# Substitutions in a nanobody against a Spirosoma lipocalin family protein

The target is a lipocalin family protein from Spirosoma.

Target sequence: MKNLLLSVALLLTLVVGCHSDDSIGPASLLYKRWHVFQTRGVNDSTWAVYDADAYYDTEYRPDGTLIYRRNGILTSVPCCSSSRFERNGVIIQYIDFLSGCPYTKCGANSPATITILSTNLLELQIGNQLTQYTPAQ

Starting nanobody, numbered sequentially along its chain: QVQLQESGGGLVQSGGSLRLSCAASRNILIFSTLGWYRQAPGNQRELVASISSDGIIFYVDSVKGRFTISRDIAENTVYLQMNSLNPEDTAVYYCKGQLTGSGFSLDYWGKGTQVTVSS

Structure prediction before any mutation:
Amino acid sequence: MKNLLLSVALLLTLVVGCHSDDSIGPASLLYKRWHVFQTRGVNDSTWAVYDADAYYDTEYRPDGTLIYRRNGILTSVPCCSSSRFERNGVIIQYIDFLSGCPYTKCGANSPATITILSTNLLELQIGNQLTQYTPAQ
Amino acid sequence: QVQLQESGGGLVQSGGSLRLSCAASRNILIFSTLGWYRQAPGNQRELVASISSDGIIFYVDSVKGRFTISRDIAENTVYLQMNSLNPEDTAVYYCKGQLTGSGFSLDYWGKGTQVTVSS
């Protein structure tokens, strides 16, 4: 009996690679405040909602600056996070990664792929993980 | 709904030991960093010890050699073993998980557990 799960995983990989045209709106849609909402693995069937201690959003500014807010109030750049970004097509590179934080060793700073960009939804992929964002108020 | 819940605090004499536990409602590997913080009356909350998702451990100088952070991934629990306690260690101890991703960072805090070290 051939591994049906392996065949489905290969098909999902191909579908992910082909979904960009209809799901990706104009680049200017990125330039707003985005509230992180939920995440899943590409092979998972259910989303895990982020239930954080506050309402967090990240603003992508047209000049390449990232702005972080907690409950609508500006914060410093968090540890293991970037203060800037560059966008090349569907790829977002995170720049000026804050990694020299006291008492913390960060993981890798990896680029993200935009898989959905619409008026009301941003979806980013790093590796096999998808994260969805809604516009912040 | 990620929740962190501390236990193991209490009253102990100087030179004694306590073990704090932080139980997570989800797999603790989702956090880029897990750590213990403490806040004494009149002070700001300060980091005590941390462990990254890939197992890198850090201690502040005042606890190095006395405190040990560890985790049990299967039980979704992080521990702080506190030995050779002194009155300056008296504080509320908080568990914190930091969850970072592409263009976001979230903090999750426990409610805290009181540690009181008598002379």

All structures and effects on binding described here are computed predictions, not laboratory measurements.

## 1. F104V

The CDR3 substitution F104V ranks lower than the starting design. The binder's F104 lies against target V36, Y50, T131 and Y133, a patch formed mostly by strands. Valine is also hydrophobic but probably too short to span this surface, and the mutant cannot be placed reliably on the target. The starting design remains the baseline.

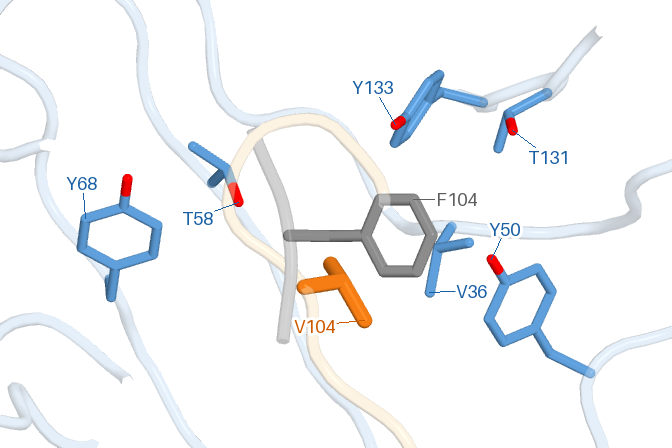
F104V beside target V36, Y50, T131 and Y133, with the old side chain in gray, the new one in orange and target residues in blue. Only one of the repeated predictions is pictured each time, with dashes for its possible hydrogen bonds; the text goes by what most predictions agree on, which may be fewer bonds.

## 2. S32N + F58H + T100S + S102E

With S32N + F58H + T100S + S102E, predicted affinity increases. In CDR1, S32 has no stable partner, whereas the longer asparagine reaches target C80 and hydrogen-bonds to the backbone of target K105. In CDR2, H58 preserves the ring contact with target Y103 and adds a hydrogen bond that phenylalanine cannot offer. In CDR3, E102 still meets target Y94 and I126, but trades a backbone hydrogen bond to target Y133 for a bond to the backbone of target S110. Binder position 100 only grazes target C79, C80 and S81, before and after.

Elsewhere, binder T33, D54 and G101 gain contacts while L47, I56 and V60 lose theirs. The added hydrogen bonds may explain the gain, although no single substitution can be credited. This mutant becomes the baseline.

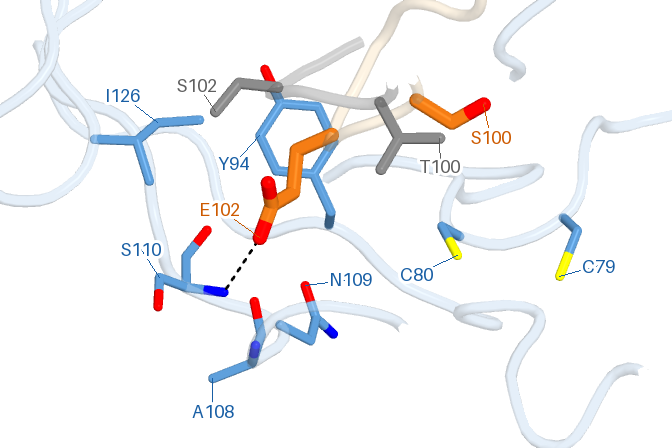
S102E and T100S near target C79, C80, Y94, S110 and I126.

## 3. F104W + S105T + L106Y + Y108R

The CDR3 mutant F104W + S105T + L106Y + Y108R ranks far lower and is discarded. In the baseline, F104 touches target V36, S105 rests on target P78, L106 fits among target V36, Y50, A52 and Y56, and Y108 covers target D51 and A52. No dependable complex emerges for the mutant. Larger rings at 104 and 106 may overfill this largely hydrophobic surface, but the other substitutions could also contribute.

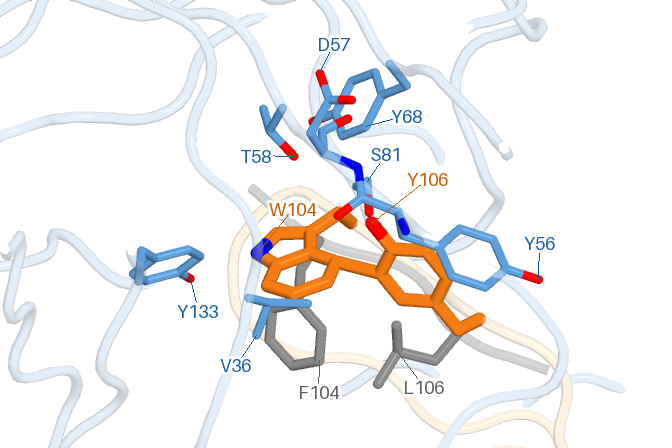
F104W and L106Y, laid onto the baseline pose, near target V36, Y56, T58 and Y133.

## 4. G101E

G101E is predicted to be harmless, ranking about level with the baseline. This CDR3 residue hydrogen-bonds to target S81 through its backbone, which glutamate can do as well as glycine. Binder F104 also picks up contact with target Y133, without evident benefit. The baseline keeps G101.

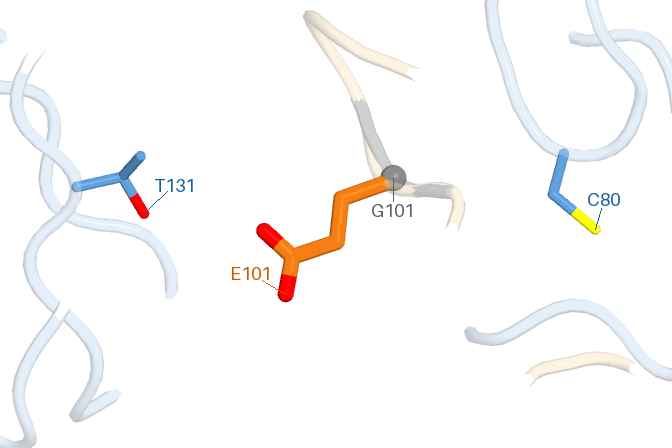
G101E with target C80 and T131.

## 5. G103K + Y108F

Predicted affinity decreases sharply for G103K + Y108F, so neither is kept. The backbone of binder G103 hydrogen-bonds to T58 on a target strand, while binder Y108 lies on target D51 and A52. The mutant's placement is uncertain. Y108F removes only a hydroxyl, so the likelier cause is the long, charged lysine at a position where glycine lets the loop approach closely.

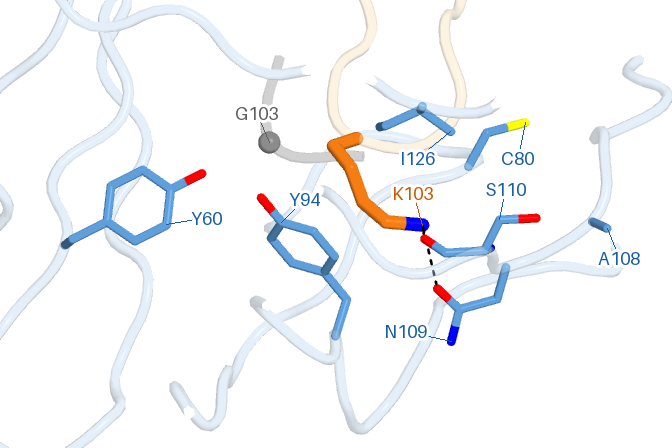
G103K among target Y60, C80, Y94, S110 and I126.

## 6. S53T + Y108H

The pair S53T + Y108H is predicted to be very harmful and is dropped. S53 in CDR2 only brushes target K105, whereas binder Y108 sits against target D51 and A52. A smaller, more polar ring may fit that site poorly, or threonine's branch may disturb CDR2. Without a reliable model of the mutant complex, the cause stays open.

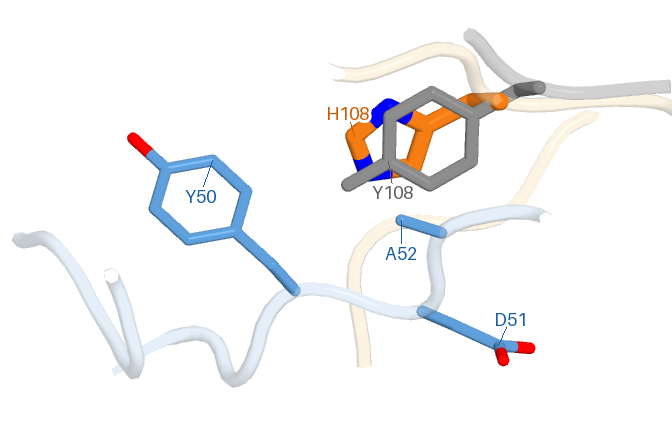
Y108H next to target Y50, D51 and A52.

## 7. S52G + L99F + G103Y + S105T

S52G + L99F + G103Y + S105T ranks far below the baseline, which stands. Before the change, binder S52 skims target Y103 and K105, while binder L99, G103 and S105 engage target Y50, T58 and P78, respectively. Afterward, no binding mode is well defined. All the CDR3 substitutions add bulk, so crowding is a reasonable inference, particularly where tyrosine replaces glycine.

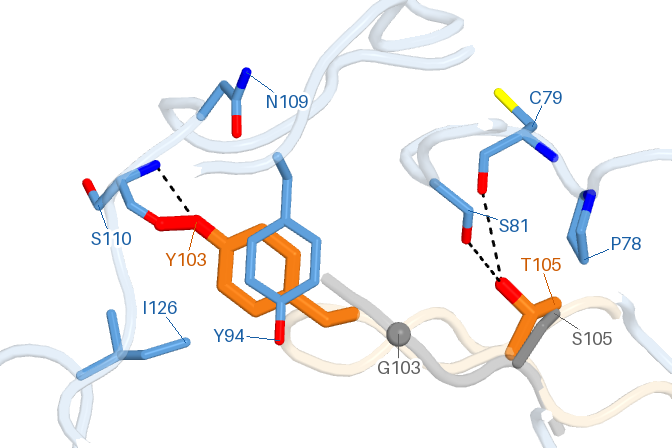
G103Y and S105T near target P78, C79, S81, Y94 and I126.

## 8. N32A + E102K

Combining N32A + E102K greatly decreases predicted affinity, and the mutant is set aside. Its contacts cannot be assigned with confidence, but alanine lacks the amide of binder N32, which meets target C80 and the K105 backbone. Lysine at 102 could still offer a hydrocarbon stem to target Y94 and I126, yet it reverses the charge and may not replace glutamate's hydrogen bond to the target S110 backbone. Either change could be responsible.

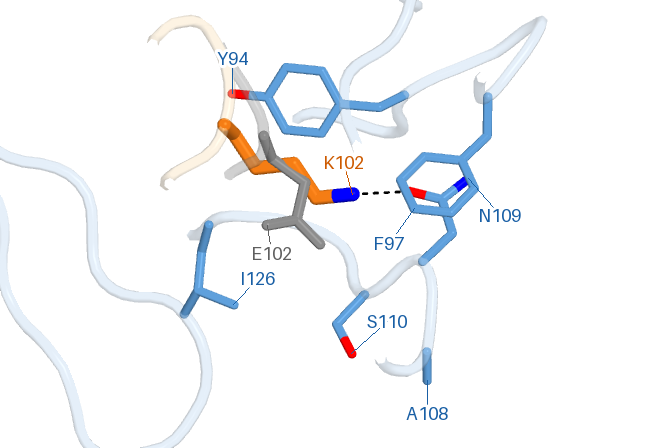
E102K with target Y94, F97, S110 and I126.

## 9. N32S + L99V

The mutant N32S + L99V ranks much lower, leaving the baseline unchanged. Binder position 32 returns to serine, which made no lasting contact in the starting design, and the residue facing target Y50 shrinks from leucine to valine. Both side chains may now fall short of their partners, though the predicted complex is too uncertain to show this.

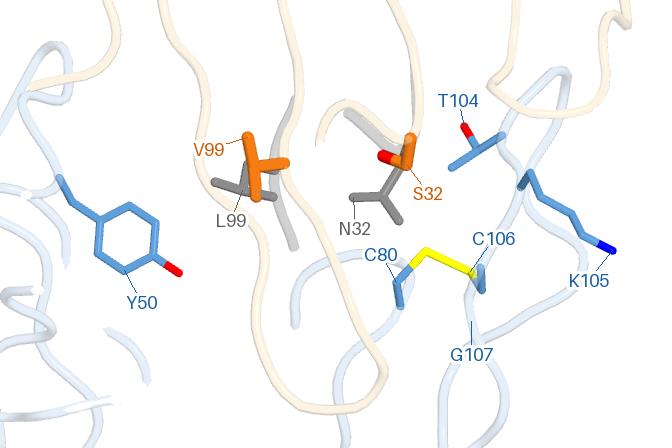
N32S and L99V, superimposed on the baseline pose, near target Y50, C80 and K105.

## 10. Y108M

Y108M brings a large increase in predicted affinity. Tyrosine at this CDR3 position touches target D51 and A52, while methionine touches only D51, so the local contacts do not explain the gain. The notable change is in the binder's framework: V2 now settles against target A48 and Y50 and forms a backbone-to-backbone hydrogen bond with target V49. Meanwhile, binder Q1 leaves target D51, and binder T33 loses its hydrogen bond to target T104.

A slender, flexible methionine plausibly makes room for the nanobody's N-terminus to lie along this target loop. The mutant becomes the baseline.

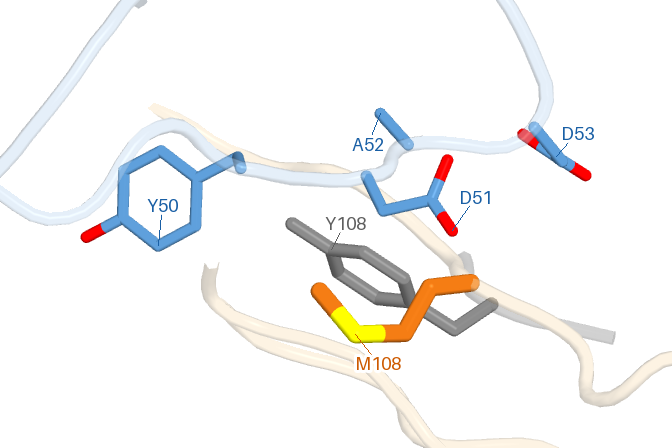
Y108M alongside target Y50, D51, A52 and D53.

## 11. N32Y + G101S + D107Y + M108L

Together, N32Y + G101S + D107Y + M108L are predicted to be strongly harmful and are not retained. Binder D107 makes backbone hydrogen bonds to target D53 and Y56, although its negative charge lies near that of D53. Removing this repulsion is evidently not enough here, and the mutant has no convincing bound arrangement. Since position 101 tolerates glutamate, suspicion falls more on the new tyrosines near target C80 and D53, or on branched leucine against target D51.

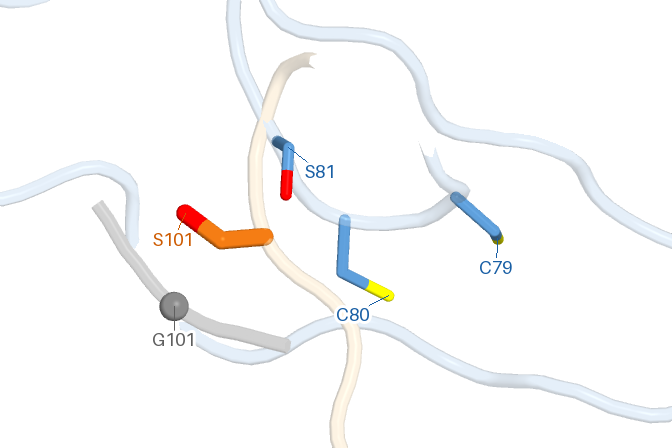
G101S, laid onto the baseline pose, beside target C79, C80 and S81.

## 12. R26T + S100M + G103F + S105Y

Predicted affinity decreases steeply with R26T + S100M + G103F + S105Y, so the baseline stays. R26 in CDR1 hardly reaches target A48. By contrast, binder S100 now hydrogen-bonds to the target C79 backbone and touches C80, while binder G103 and S105 meet target T58 and P78. Enlarging these small residues probably keeps CDR3 from seating, consistent with the mutant's poorly defined position.

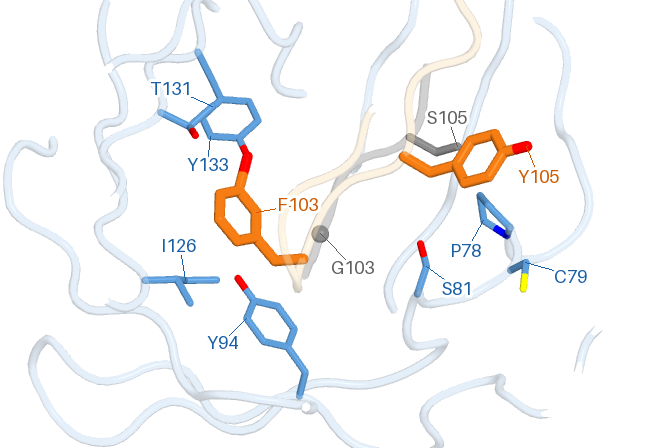
G103F and S105Y among target P78, C79, Y94, I126 and Y133.

## 13. T33S + F104L

T33S + F104L ranks far lower and is rejected. Binder position 33 stays at the fringe of the interface, near target T104. L104 keeps phenylalanine's contact with target V36 but loses target Y133 and the backbone hydrogen bond to target S81. Binder E102 and G103 also lose their hydrogen bonds, although Q98 gains one to the target C79 backbone. T33S may contribute, but alongside F104V this suggests that the phenyl ring holds the surrounding loop in place.

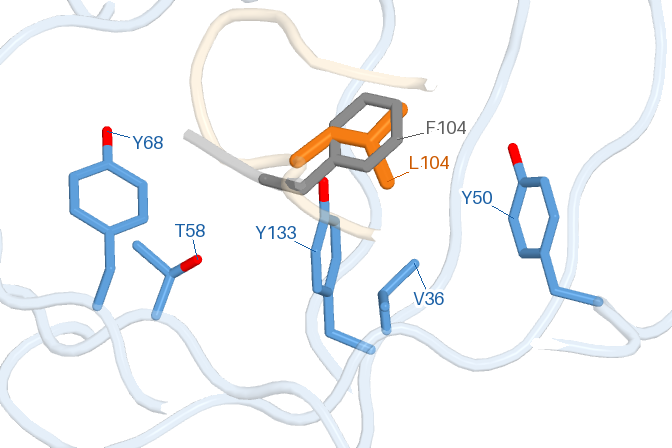
F104L with target V36, Y50, T58 and Y133.

## 14. D54P + S105D

D54P + S105D is predicted to be highly harmful, and neither substitution is carried forward. In the baseline, D54 in CDR2 lies against the oppositely charged target K105, and binder S105 rests on target P78. Proline removes that charge and constrains the backbone, while the new aspartate puts a charge beside a nonpolar ring. Both are plausible costs, but the mutant yields no trustworthy complex to distinguish them.

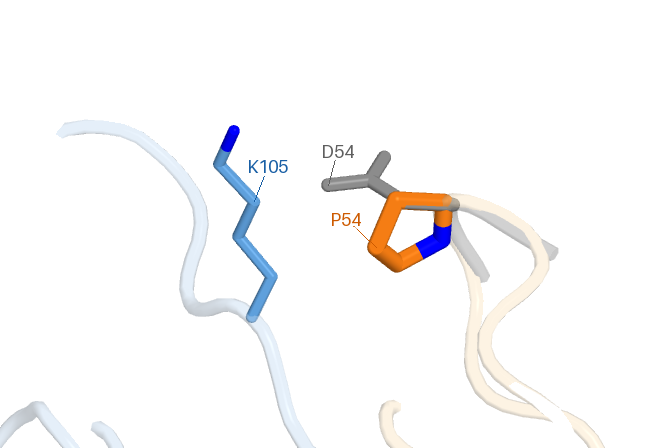
D54P, superimposed on the baseline pose, beside target K105.

## 15. T33V + S52A

The mutant T33V + S52A ranks higher and becomes the baseline. In CDR2, S52 only grazes target Y103 and T104, whereas alanine packs against T104. In CDR1, V33 remains in slight contact with the same loop. Farther away, binder F104 regains target Y50, and binder G101 loses its hydrogen bond to target S81. Both substitutions remove a hydroxyl, so a less polar face may suit this loop, though their effects cannot be separated.

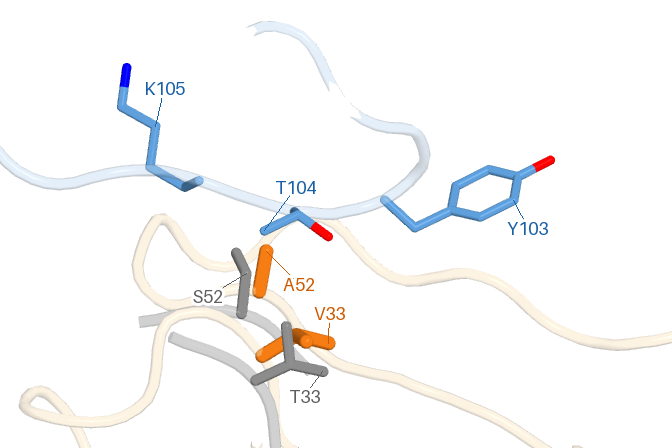
S52A and T33V near target Y103, T104 and K105.

## 16. Q98L

With Q98L, predicted affinity decreases, and the baseline keeps glutamine. Either residue at this CDR3 position makes only glancing contact with target C79 and T104. Binder S100, G101 and E102 gain contacts with target S81, C80 and S110, respectively, while binder F104 loses target Y50. That loss may matter, but the contacts do not clearly explain the result.

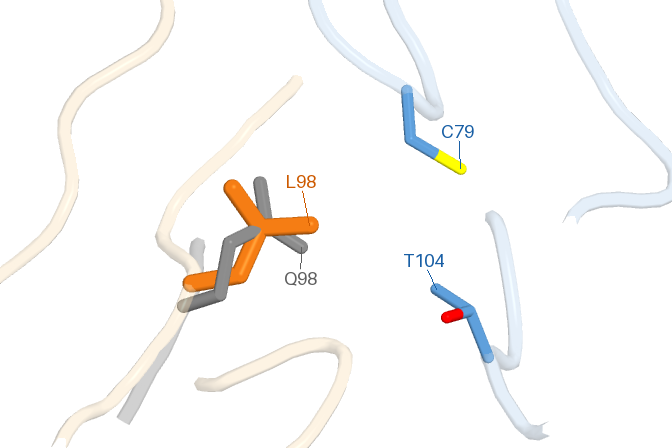
Q98L with target C79 and T104.

## The final design and what the target favors

The best design is mutant 15, which carries S32N + T33V + S52A + F58H + T100S + S102E + Y108M and ranks far higher than the start, with a confidently predicted interface.

Final sequence: QVQLQESGGGLVQSGGSLRLSCAASRNILIFNVLGWYRQAPGNQRELVASIASDGIIHYVDSVKGRFTISRDIAENTVYLQMNSLNPEDTAVYYCKGQLSGEGFSLDMWGKGTQVTVSS

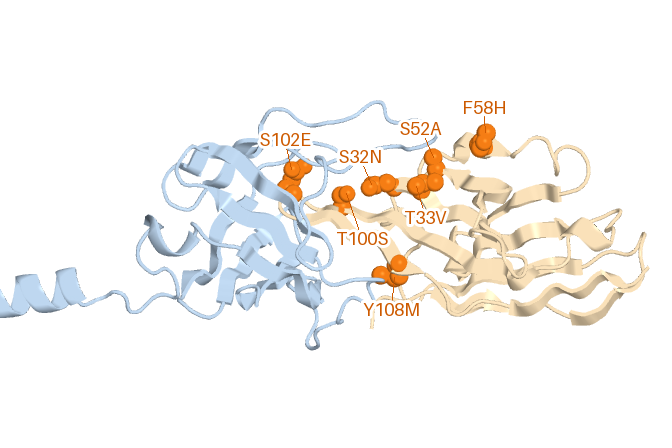
The final complex, with the target in pale blue, the binder in pale orange and side chains that differ from the start as orange spheres.

The predictions favor an interface carried by CDR3. Its hydrophobic center is binder F104 against target V36, Y50, T131 and Y133, supported by binder L99 and L106 around target Y50. Small residues appear to suit binder positions 100, 103 and 105, where serine, glycine and serine approach the target closely. Binder E102 lies on target Y94 and I126, and the backbone of binder D107 bonds to target D53 and Y56. Methionine at 108 is the only gain isolated by a single substitution, perhaps because it lets binder V2 reach the target loop from A48 to D51.

Around this core, the favored binder has N32 on target C80, and V33, A52, D54 and H58 facing target Y103 to K105, although these positions are tested only in combinations.

The predictions argue against replacing binder F104 with a smaller aliphatic residue and against leucine at 98. With less certainty, because other substitutions accompany them, they also disfavor bulky side chains at 103, lysine at 102, and larger or charged replacements for S105.